Researcher: The target is the protein component of ribonuclease P from Actinomycetes: MLPPAARLRRRAEFAATTRGGRRAGRGSLVVHLAPPDGDATVPRVGFAVSRAVGNAVVRNTVRRRLRHLVRDRLDTLPDGSTLVVRALPAAAERTFQELARDLDAALTAAREPRRGGPRQPGRTGMKARRSGGAS

The starting binder is a nanobody, numbered sequentially along its chain: QVQLQESGGGLVQPGGSLRLSCAASGSIDDIIAMGWYRQVPGKERELVATILVTGKTNFADSARGRFTISRGNAKNTVYLQMNNLKPEDTAVYYCWSSEFDDIGDNTWGQGTQVTVSS

Predicted structure:
């Protein structure tokens, strides 16, 4: 088990990924993909599988499946990028193949450029917090 | 946890070749990448080469074209083939690995000395 100070630093790194990266949700998964911090060249990967997904056995199974799926896709990640894969409760009920499809769709979406312009059709006089994307 | 064991260091003349080996044991299914760093006394460790478990490689500029990195058939062993060695390649070479869920942490071997001298 990591010391408390090391766990806090790891949590800060995960938080930075979720704030500074691109986010995409598909089916049972949400991915956060952040560019390299500094001159890192090897991708870094973490998983977020909360108690909402299920008991410890279920969560460990989901995490293991996601590790296997991400391992096969490491080449698709930008050099030095950081990937966090968050499992939604539906992930517990996915087959391995359905989980793979969710992951591929989410990774593809996270690499696409953000859409431009306002995303508030039909609203007059109100503006979204972000025009053309998050910031 | 992952453990790393290096071998293959030694003394070689300029222009010669040397092959370093690193074997991983323990939780090897957690490995994302393995590779090599080197350290000259009084300097920081510097990257030499990395290889992802997928086979994708990356090299420092000082190594590109002279060194190759590969995985063995067992997938838990990596090799650094070092050709056309120069005195400035003299250093302690460390095997290194990166693992899932250990963002910011790495595993290091004990190091093996490479000396390039007439």
């Amino acid at each position: 088990m990591l010391p408390p100070a090391a766990r806090l630093r790891r949590r800060a790194e995960f938080a930075a990924t979720t704030r500074g990266g691109r986010r995409a949700g598909r089916g049972s998964l949400v991915v956060h993909l952040a560019p390299p911090d500094g001159d890192a060249t090897v991708p870094r990967v973490g998983f977020a599988v909360s108690r909402a997904v299920g008991n410890a056995v279920v969560r460990n199974t989901v995490r293991r499946r996601l590790r296997h799926l991400v391992r096969d896709r490491l080449d698709t990640l930008p050099d030095g990028s950081t990937l966090v894969v968050r499992a939604l409760p539906a992930a517990a009920e996915r087959t391995f193949q359905e989980l793979a499809r969710d992951l591929d769709a989410a990774l593809t979406a996270a690499r696409e450029p953000r859409r431009g312009g306002p995303r508030q059709p039909g609203r007059t006089g109100m503006k979204a917090r972000r025009s053309g994307g998050a910031s | 946890q992952v453990q790393l064991q290096e071998s293959g260091g030694g003394l070689v003349q300029p222009g010669g070749s040397l092959r370093l080996s690193c074997a991983a044991s323990g939780s090897i299914d957690d490995i994302i990448a393995m590779g090599w760093y080197r350290q000259v006394p009084g300097k920081e460790r510097e990257l030499v080469a990395t290889i992802l478990v997928t086979g994708k490689t990356n090299f420092a500029d000082s190594a590109r074209g002279r060194f190759t990195i590969s995985r063995g058939n067992a997938k838990n062993t990596v090799y650094l083939q070092m050709n056309n060695l120069k005195p400035e390649d003299t250093a302690v070479y460390y095997c290194w690995s990166s693992e899932f869920d250990d963002i910011g942490d790495n595993t290091w071997g004990q190091g093996t000395q490479v000396t390039v001298s007439s």

Where does it sit?

Modeller: It covers a target strand, Arg44 to Phe47, the loop before it, and neighbouring arginine-rich helices. All three binder CDR loops make contact. Every structure and every gain, loss or neutral effect here is a computational estimate, not a measurement.

Researcher: Does changing aspartate 30 to leucine and glycine 104 to arginine disrupt association?

Modeller: No, predicted association is promoted, and this becomes the working design. In CDR1, position 30 trades a salt bridge with target Arg67 for packing against it. In CDR3, glycine hardly reached the target, whereas arginine lies against its Glu13 and pairs with its Asp37. Reaching those acids plausibly helps, though either edit could be responsible.

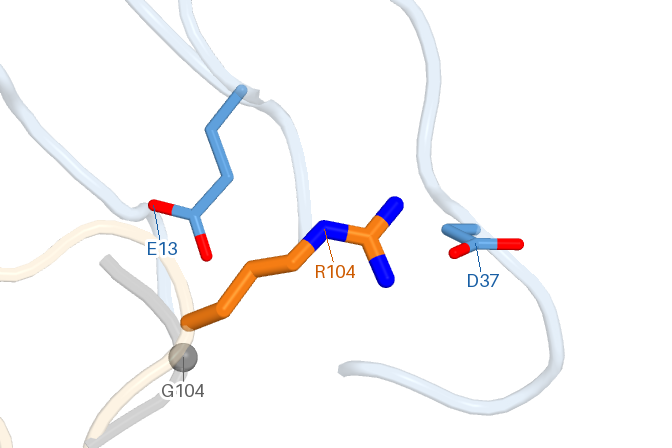
Glycine 104 to arginine near target Glu13 and Asp37, with old side chains gray, new ones orange and target residues blue. In every panel, a dashed line is a polar contact in that particular model; the text counts only contacts that most of the models share.

Researcher: Do leucine 30 to tryptophan and phenylalanine 100 to glutamine give better affinity than the working design has?

Modeller: No, much poorer predicted affinity. Tryptophan rests on target Arg67 as leucine did. In CDR3, Phe100 nestled among the target's Val45, Phe47, Arg67, Val70 and Arg71. Glutamine hydrogen-bonds to the Arg67 backbone but loses both valines and Arg71. Losing that nonpolar packing is the likelier cause.

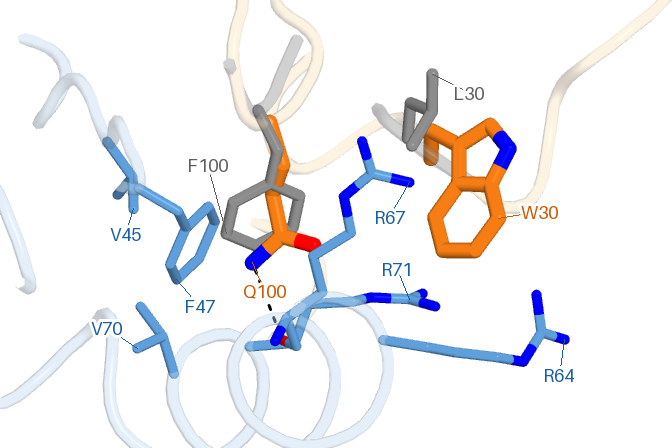
Phenylalanine 100 to glutamine and leucine 30 to tryptophan, with target Val45, Phe47, Arg67 and Val70.

Researcher: Do aspartate 29 to glutamine and serine 98 to tyrosine improve or worsen binding?

Modeller: They worsen predicted binding greatly. CDR1 position 29 keeps its backbone hydrogen bond to target Arg71. In CDR3, tyrosine leans on target Arg44, which serine only grazed, while binder Asp102 loses its salt bridge to target Arg10. Either lost negative charge or added bulk could be responsible.

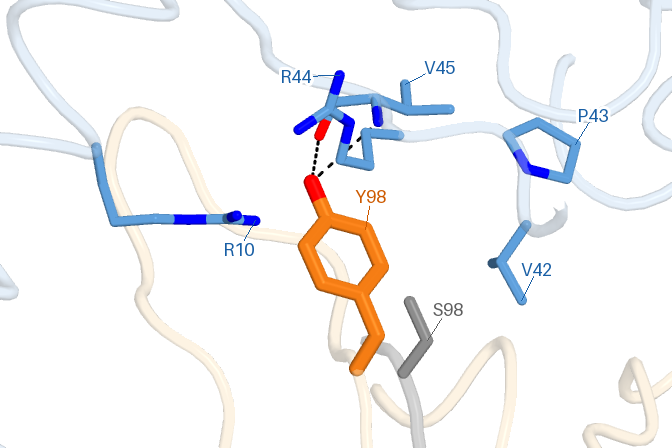
Serine 98 to tyrosine, with target Arg10 and Val42 to Val45.

Researcher: Does aspartate 101 to threonine disrupt association?

Modeller: Yes, severely, in the prediction. The backbone of this CDR3 residue hydrogen-bonded to target Arg10 and the Val45 backbone. Threonine loses both bonds and merely brushes Arg10, and binder Leu52 and Asp102 also lose contacts. Aspartate may help hold the loop against the strand.

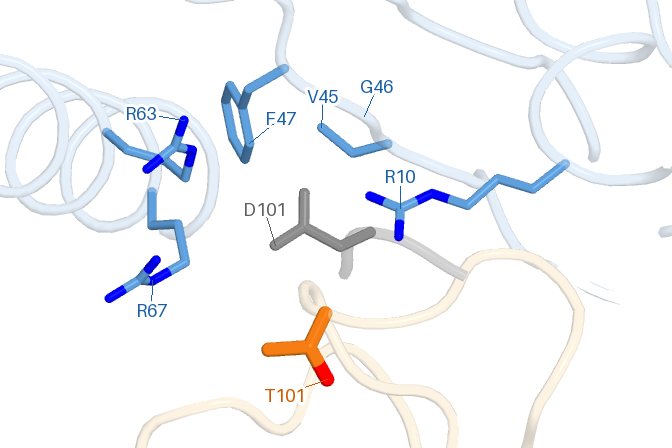
Aspartate 101 to threonine, with target Arg10, Val45, Phe47 and Arg67.

Researcher: Does threonine 54 to glutamine give better affinity?

Modeller: No, poorer predicted affinity. In CDR2, threonine touched target Asp75 and hydrogen-bonded to it. Glutamine packs against the target's Leu74 and Asp75 without that bond, and binder Asn58 and Asp102 lose contacts too. The short hydroxyl side chain seems better placed.

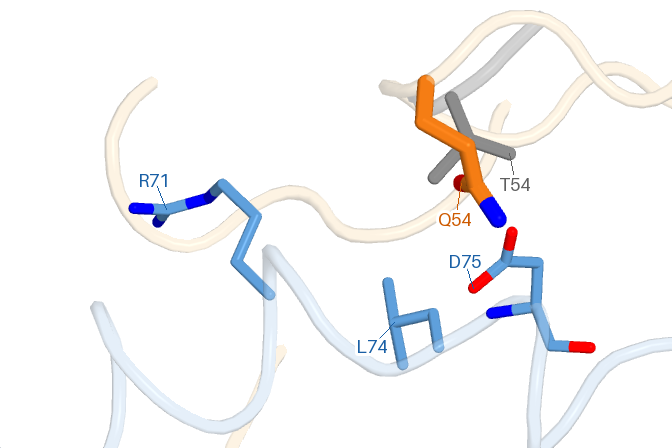
Threonine 54 to glutamine, with target Arg71, Leu74 and Asp75.

Researcher: Can you tell me whether aspartate 101 to tyrosine improves or worsens binding?

Modeller: It worsens predicted binding sharply. Tyrosine keeps both backbone hydrogen bonds and adds packing on the target's Arg10 and Phe47, so the contacts don't explain the drop. Perhaps a small acid suits these arginine-rich surroundings better than a large ring.

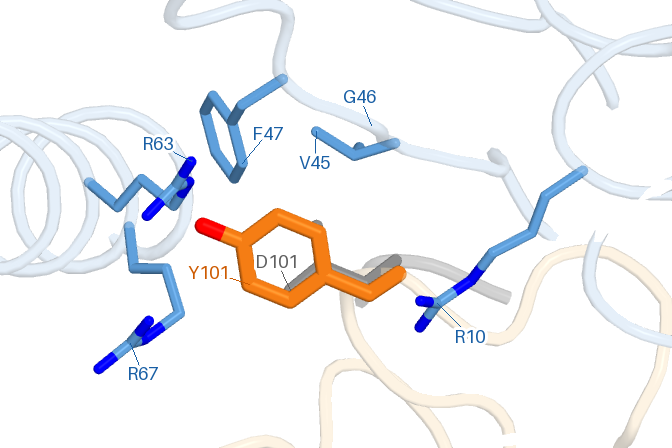
Aspartate 101 to tyrosine, with target Arg10, Phe47, Arg63 and Arg67.

Researcher: Do leucine 52 to phenylalanine and phenylalanine 100 to valine disrupt association?

Modeller: Yes, predicted association is badly disrupted, and the binder can't be placed reliably. Leu52 in CDR2 covered the target's Val42 and Pro43, where a ring may be too large, while valine may be too short to replace Phe100. Neither explanation is isolated.

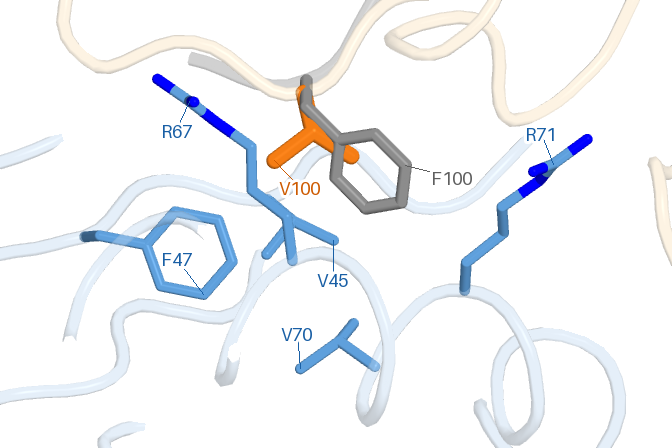
Phenylalanine 100 to valine, with target Val45, Phe47, Arg67, Val70 and Arg71.

Researcher: Do aspartate 102 to glutamine and isoleucine 103 to leucine give better affinity?

Modeller: Yes, better predicted affinity, and both join the working design. Position 102 gives up its salt bridge to target Arg10 and makes only glancing contact. Leucine keeps the target's Phe14 and Arg44, exchanging Gly46 and Thr82 for Glu13 and Val45. Binder Arg104 gains contacts, and framework Leu47 reaches target Thr41. CDR3 may be settling more comfortably, through either edit.

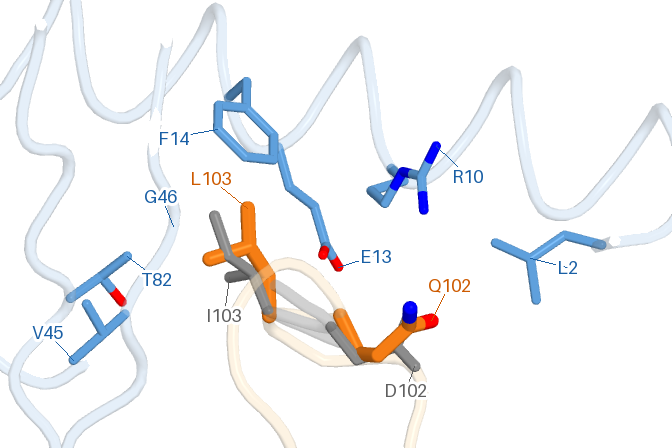
Isoleucine 103 to leucine and aspartate 102 to glutamine, with target Arg10, Glu13, Phe14 and Val45.

Researcher: Does lysine 56 to glutamine improve or worsen binding?

Modeller: Neither; the prediction looks neutral, and lysine stays. This CDR2 position still touches target Asp75 but loses its salt bridge to target Asp79. That pair apparently contributes little, as is common where water competes for charges.

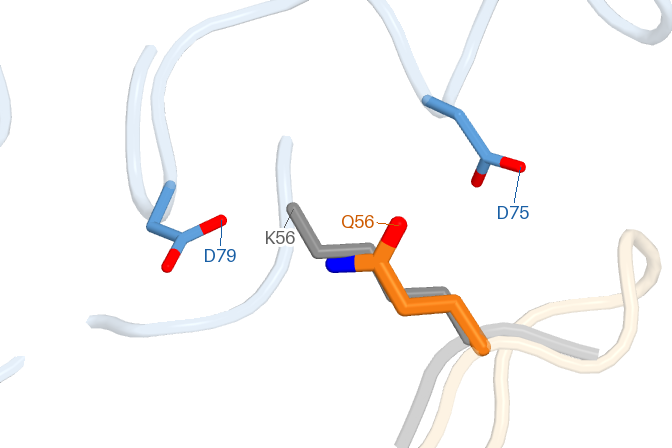
Lysine 56 to glutamine, with target Asp75 and Asp79.

Researcher: Do alanine 33 to phenylalanine and valine 53 to tyrosine disrupt association?

Modeller: Yes, the predicted loss is large, with no dependable placement of the binder. Ala33 in CDR1 sat against target Val42, and Val53 in CDR2 against target Arg71. One or both spots probably lack room for a ring.

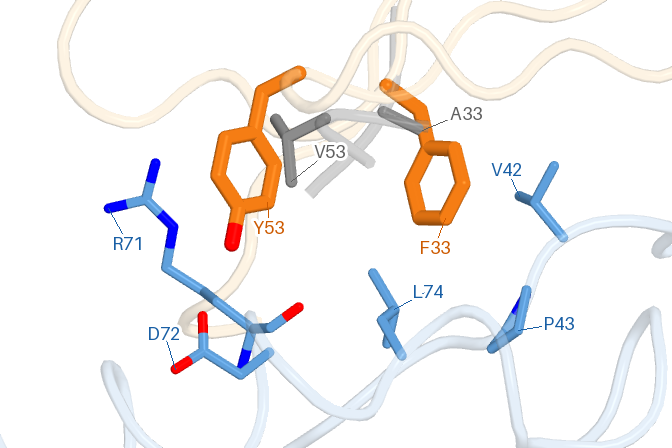
Valine 53 to tyrosine and alanine 33 to phenylalanine, with target Val42 and Arg71.

Researcher: Does aspartate 101 to tryptophan give better affinity?

Modeller: No, far poorer predicted affinity. The backbone bond to target Val45 survives. However, aspartate's side chain hydrogen-bonds to the target's Phe47 backbone in the working design, and tryptophan only packs against that residue. Added surface seems a poor substitute for that polar fit.

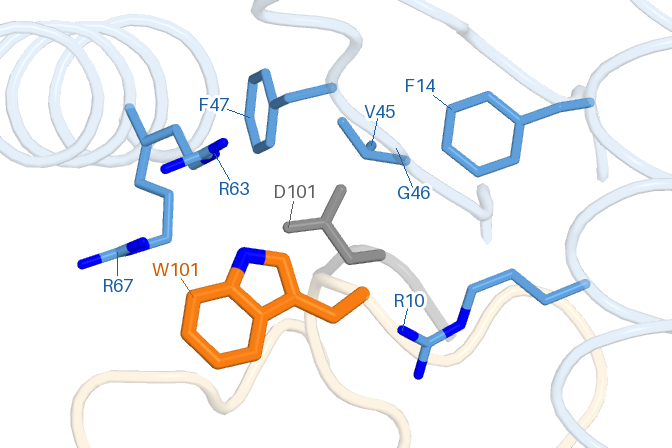
Aspartate 101 to tryptophan, with target Val45, Gly46 and Phe47.

Researcher: Do serine 98 to glycine and aspartate 101 to arginine improve or worsen binding?

Modeller: They worsen predicted binding. Glycine loses serine's faint contact with target Pro43. Arginine loses the hydrogen bonds to the target's Val45 and Phe47, and binder Arg104 loses its bridge to target Asp37. This fits a preference for aspartate, though glycine may contribute. The drop is smaller than with the uncharged replacements at 101, so charge alone probably doesn't explain that preference.

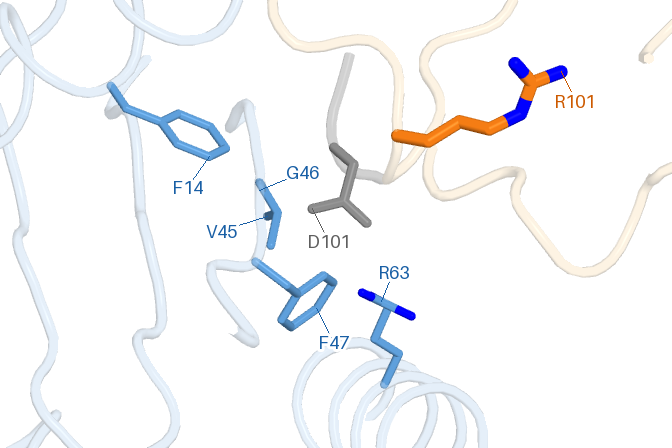
Aspartate 101 to arginine, with target Val45, Phe47 and Arg63.

Researcher: Does serine 98 to asparagine disrupt association?

Modeller: No, predicted association is promoted, and asparagine enters the working design. Serine only skimmed target Pro43, while asparagine packs against target Arg44, which binder Leu103 releases. Tyrosine also reached Arg44, in a candidate that fared badly with a second edit, so asparagine's modest size may matter.

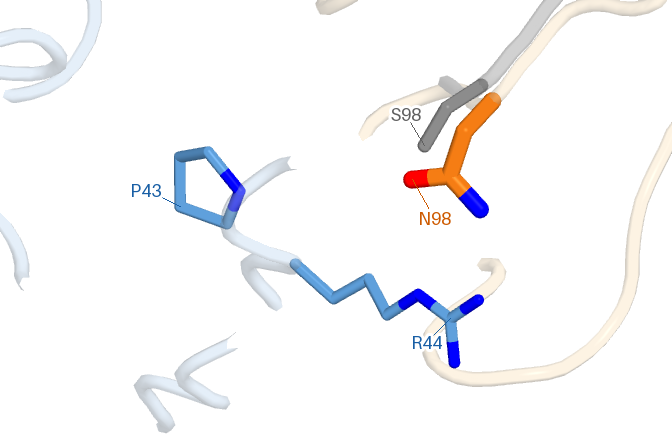
Serine 98 to asparagine, with target Pro43 and Arg44.

Researcher: Do lysine 56 to glycine and arginine 104 to glycine give better affinity?

Modeller: No, much poorer predicted affinity. Position 56 loses the target's Asp75 and Asp79. Position 104 loses salt bridges to the target's Glu13 and Asp37, leaving a backbone hydrogen bond to Glu13. Since glutamine was tolerated at 56, losing arginine is the stronger suspect, though glycine could also loosen CDR2.

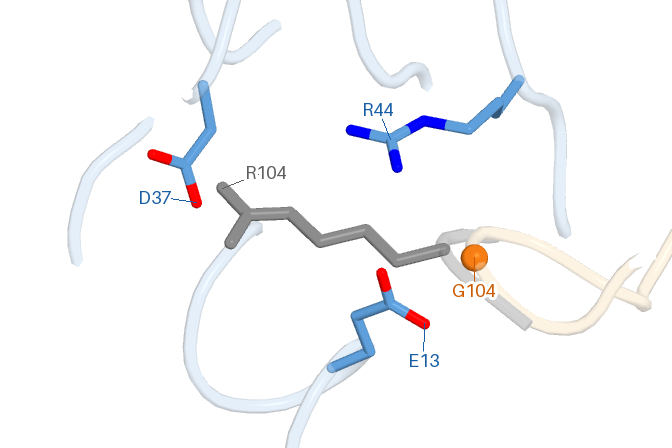
Arginine 104 to glycine, with target Glu13, Asp37 and Arg44.

Researcher: Do leucine 52 to isoleucine and leucine 103 to valine improve or worsen binding?

Modeller: They worsen predicted binding. Isoleucine keeps the target's Val42 and Pro43 and adds Leu74, but binder Thr54 and Lys56 each lose some packing. Valine keeps the target's Glu13 and Phe14 but trades Val45 for Thr82. Branching close to the backbone may fit less well at either position.

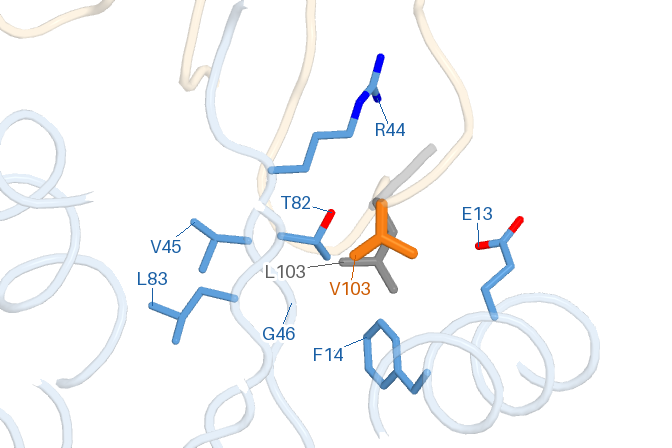
Leucine 103 to valine, with target Glu13, Phe14, Val45 and Thr82.

Researcher: Which design is best overall?

Modeller: The working design carrying Leu30, Asn98, Gln102, Leu103 and Arg104. Its predicted binding is far better than the start's, with a confidently modelled interface: QVQLQESGGGLVQPGGSLRLSCAASGSIDLIIAMGWYRQVPGKERELVATILVTGKTNFADSARGRFTISRGNAKNTVYLQMNNLKPEDTAVYYCWSNEFDQLRDNTWGQGTQVTVSS

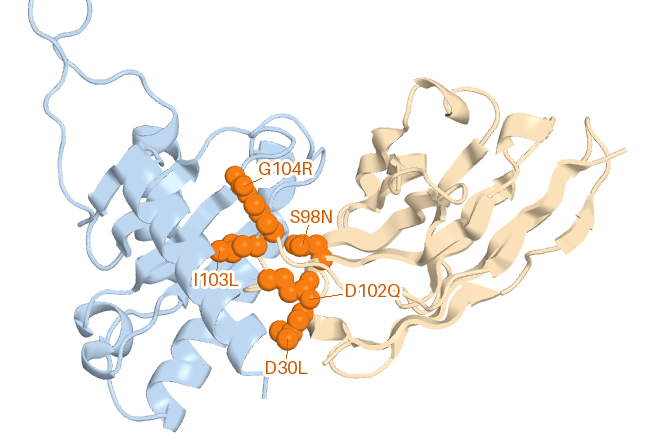
The final complex, target pale blue and binder pale orange, with side chains that differ from the start as orange spheres.

Researcher: What does this target want from a binder?

Modeller: The predictions favor an interface centred on CDR3: an aromatic Phe100 among the target's Val45, Phe47 and Val70, and a small, acidic Asp101 hydrogen-bonded along the strand. Around them go a compact amide at 98 against target Arg44, leucine at 103 against target Phe14 and Val45, and arginine at 104 reaching target Glu13 and Asp37. Binder Asp105 also pairs with target Arg9 and Arg10. Elsewhere they favor Thr54's hydroxyl beside target Asp75 and modest aliphatic side chains at 33, 52 and 53. Evidence for 33, 52, 53, 100, 103 and 104 comes only from paired edits.

The predictions argue against replacing Asp101, shrinking Phe100, stripping side chains to glycine, or putting rings at those snug aliphatic positions. Salt bridges are not equally valuable: those from binder positions 30, 56 and 102 all appear dispensable.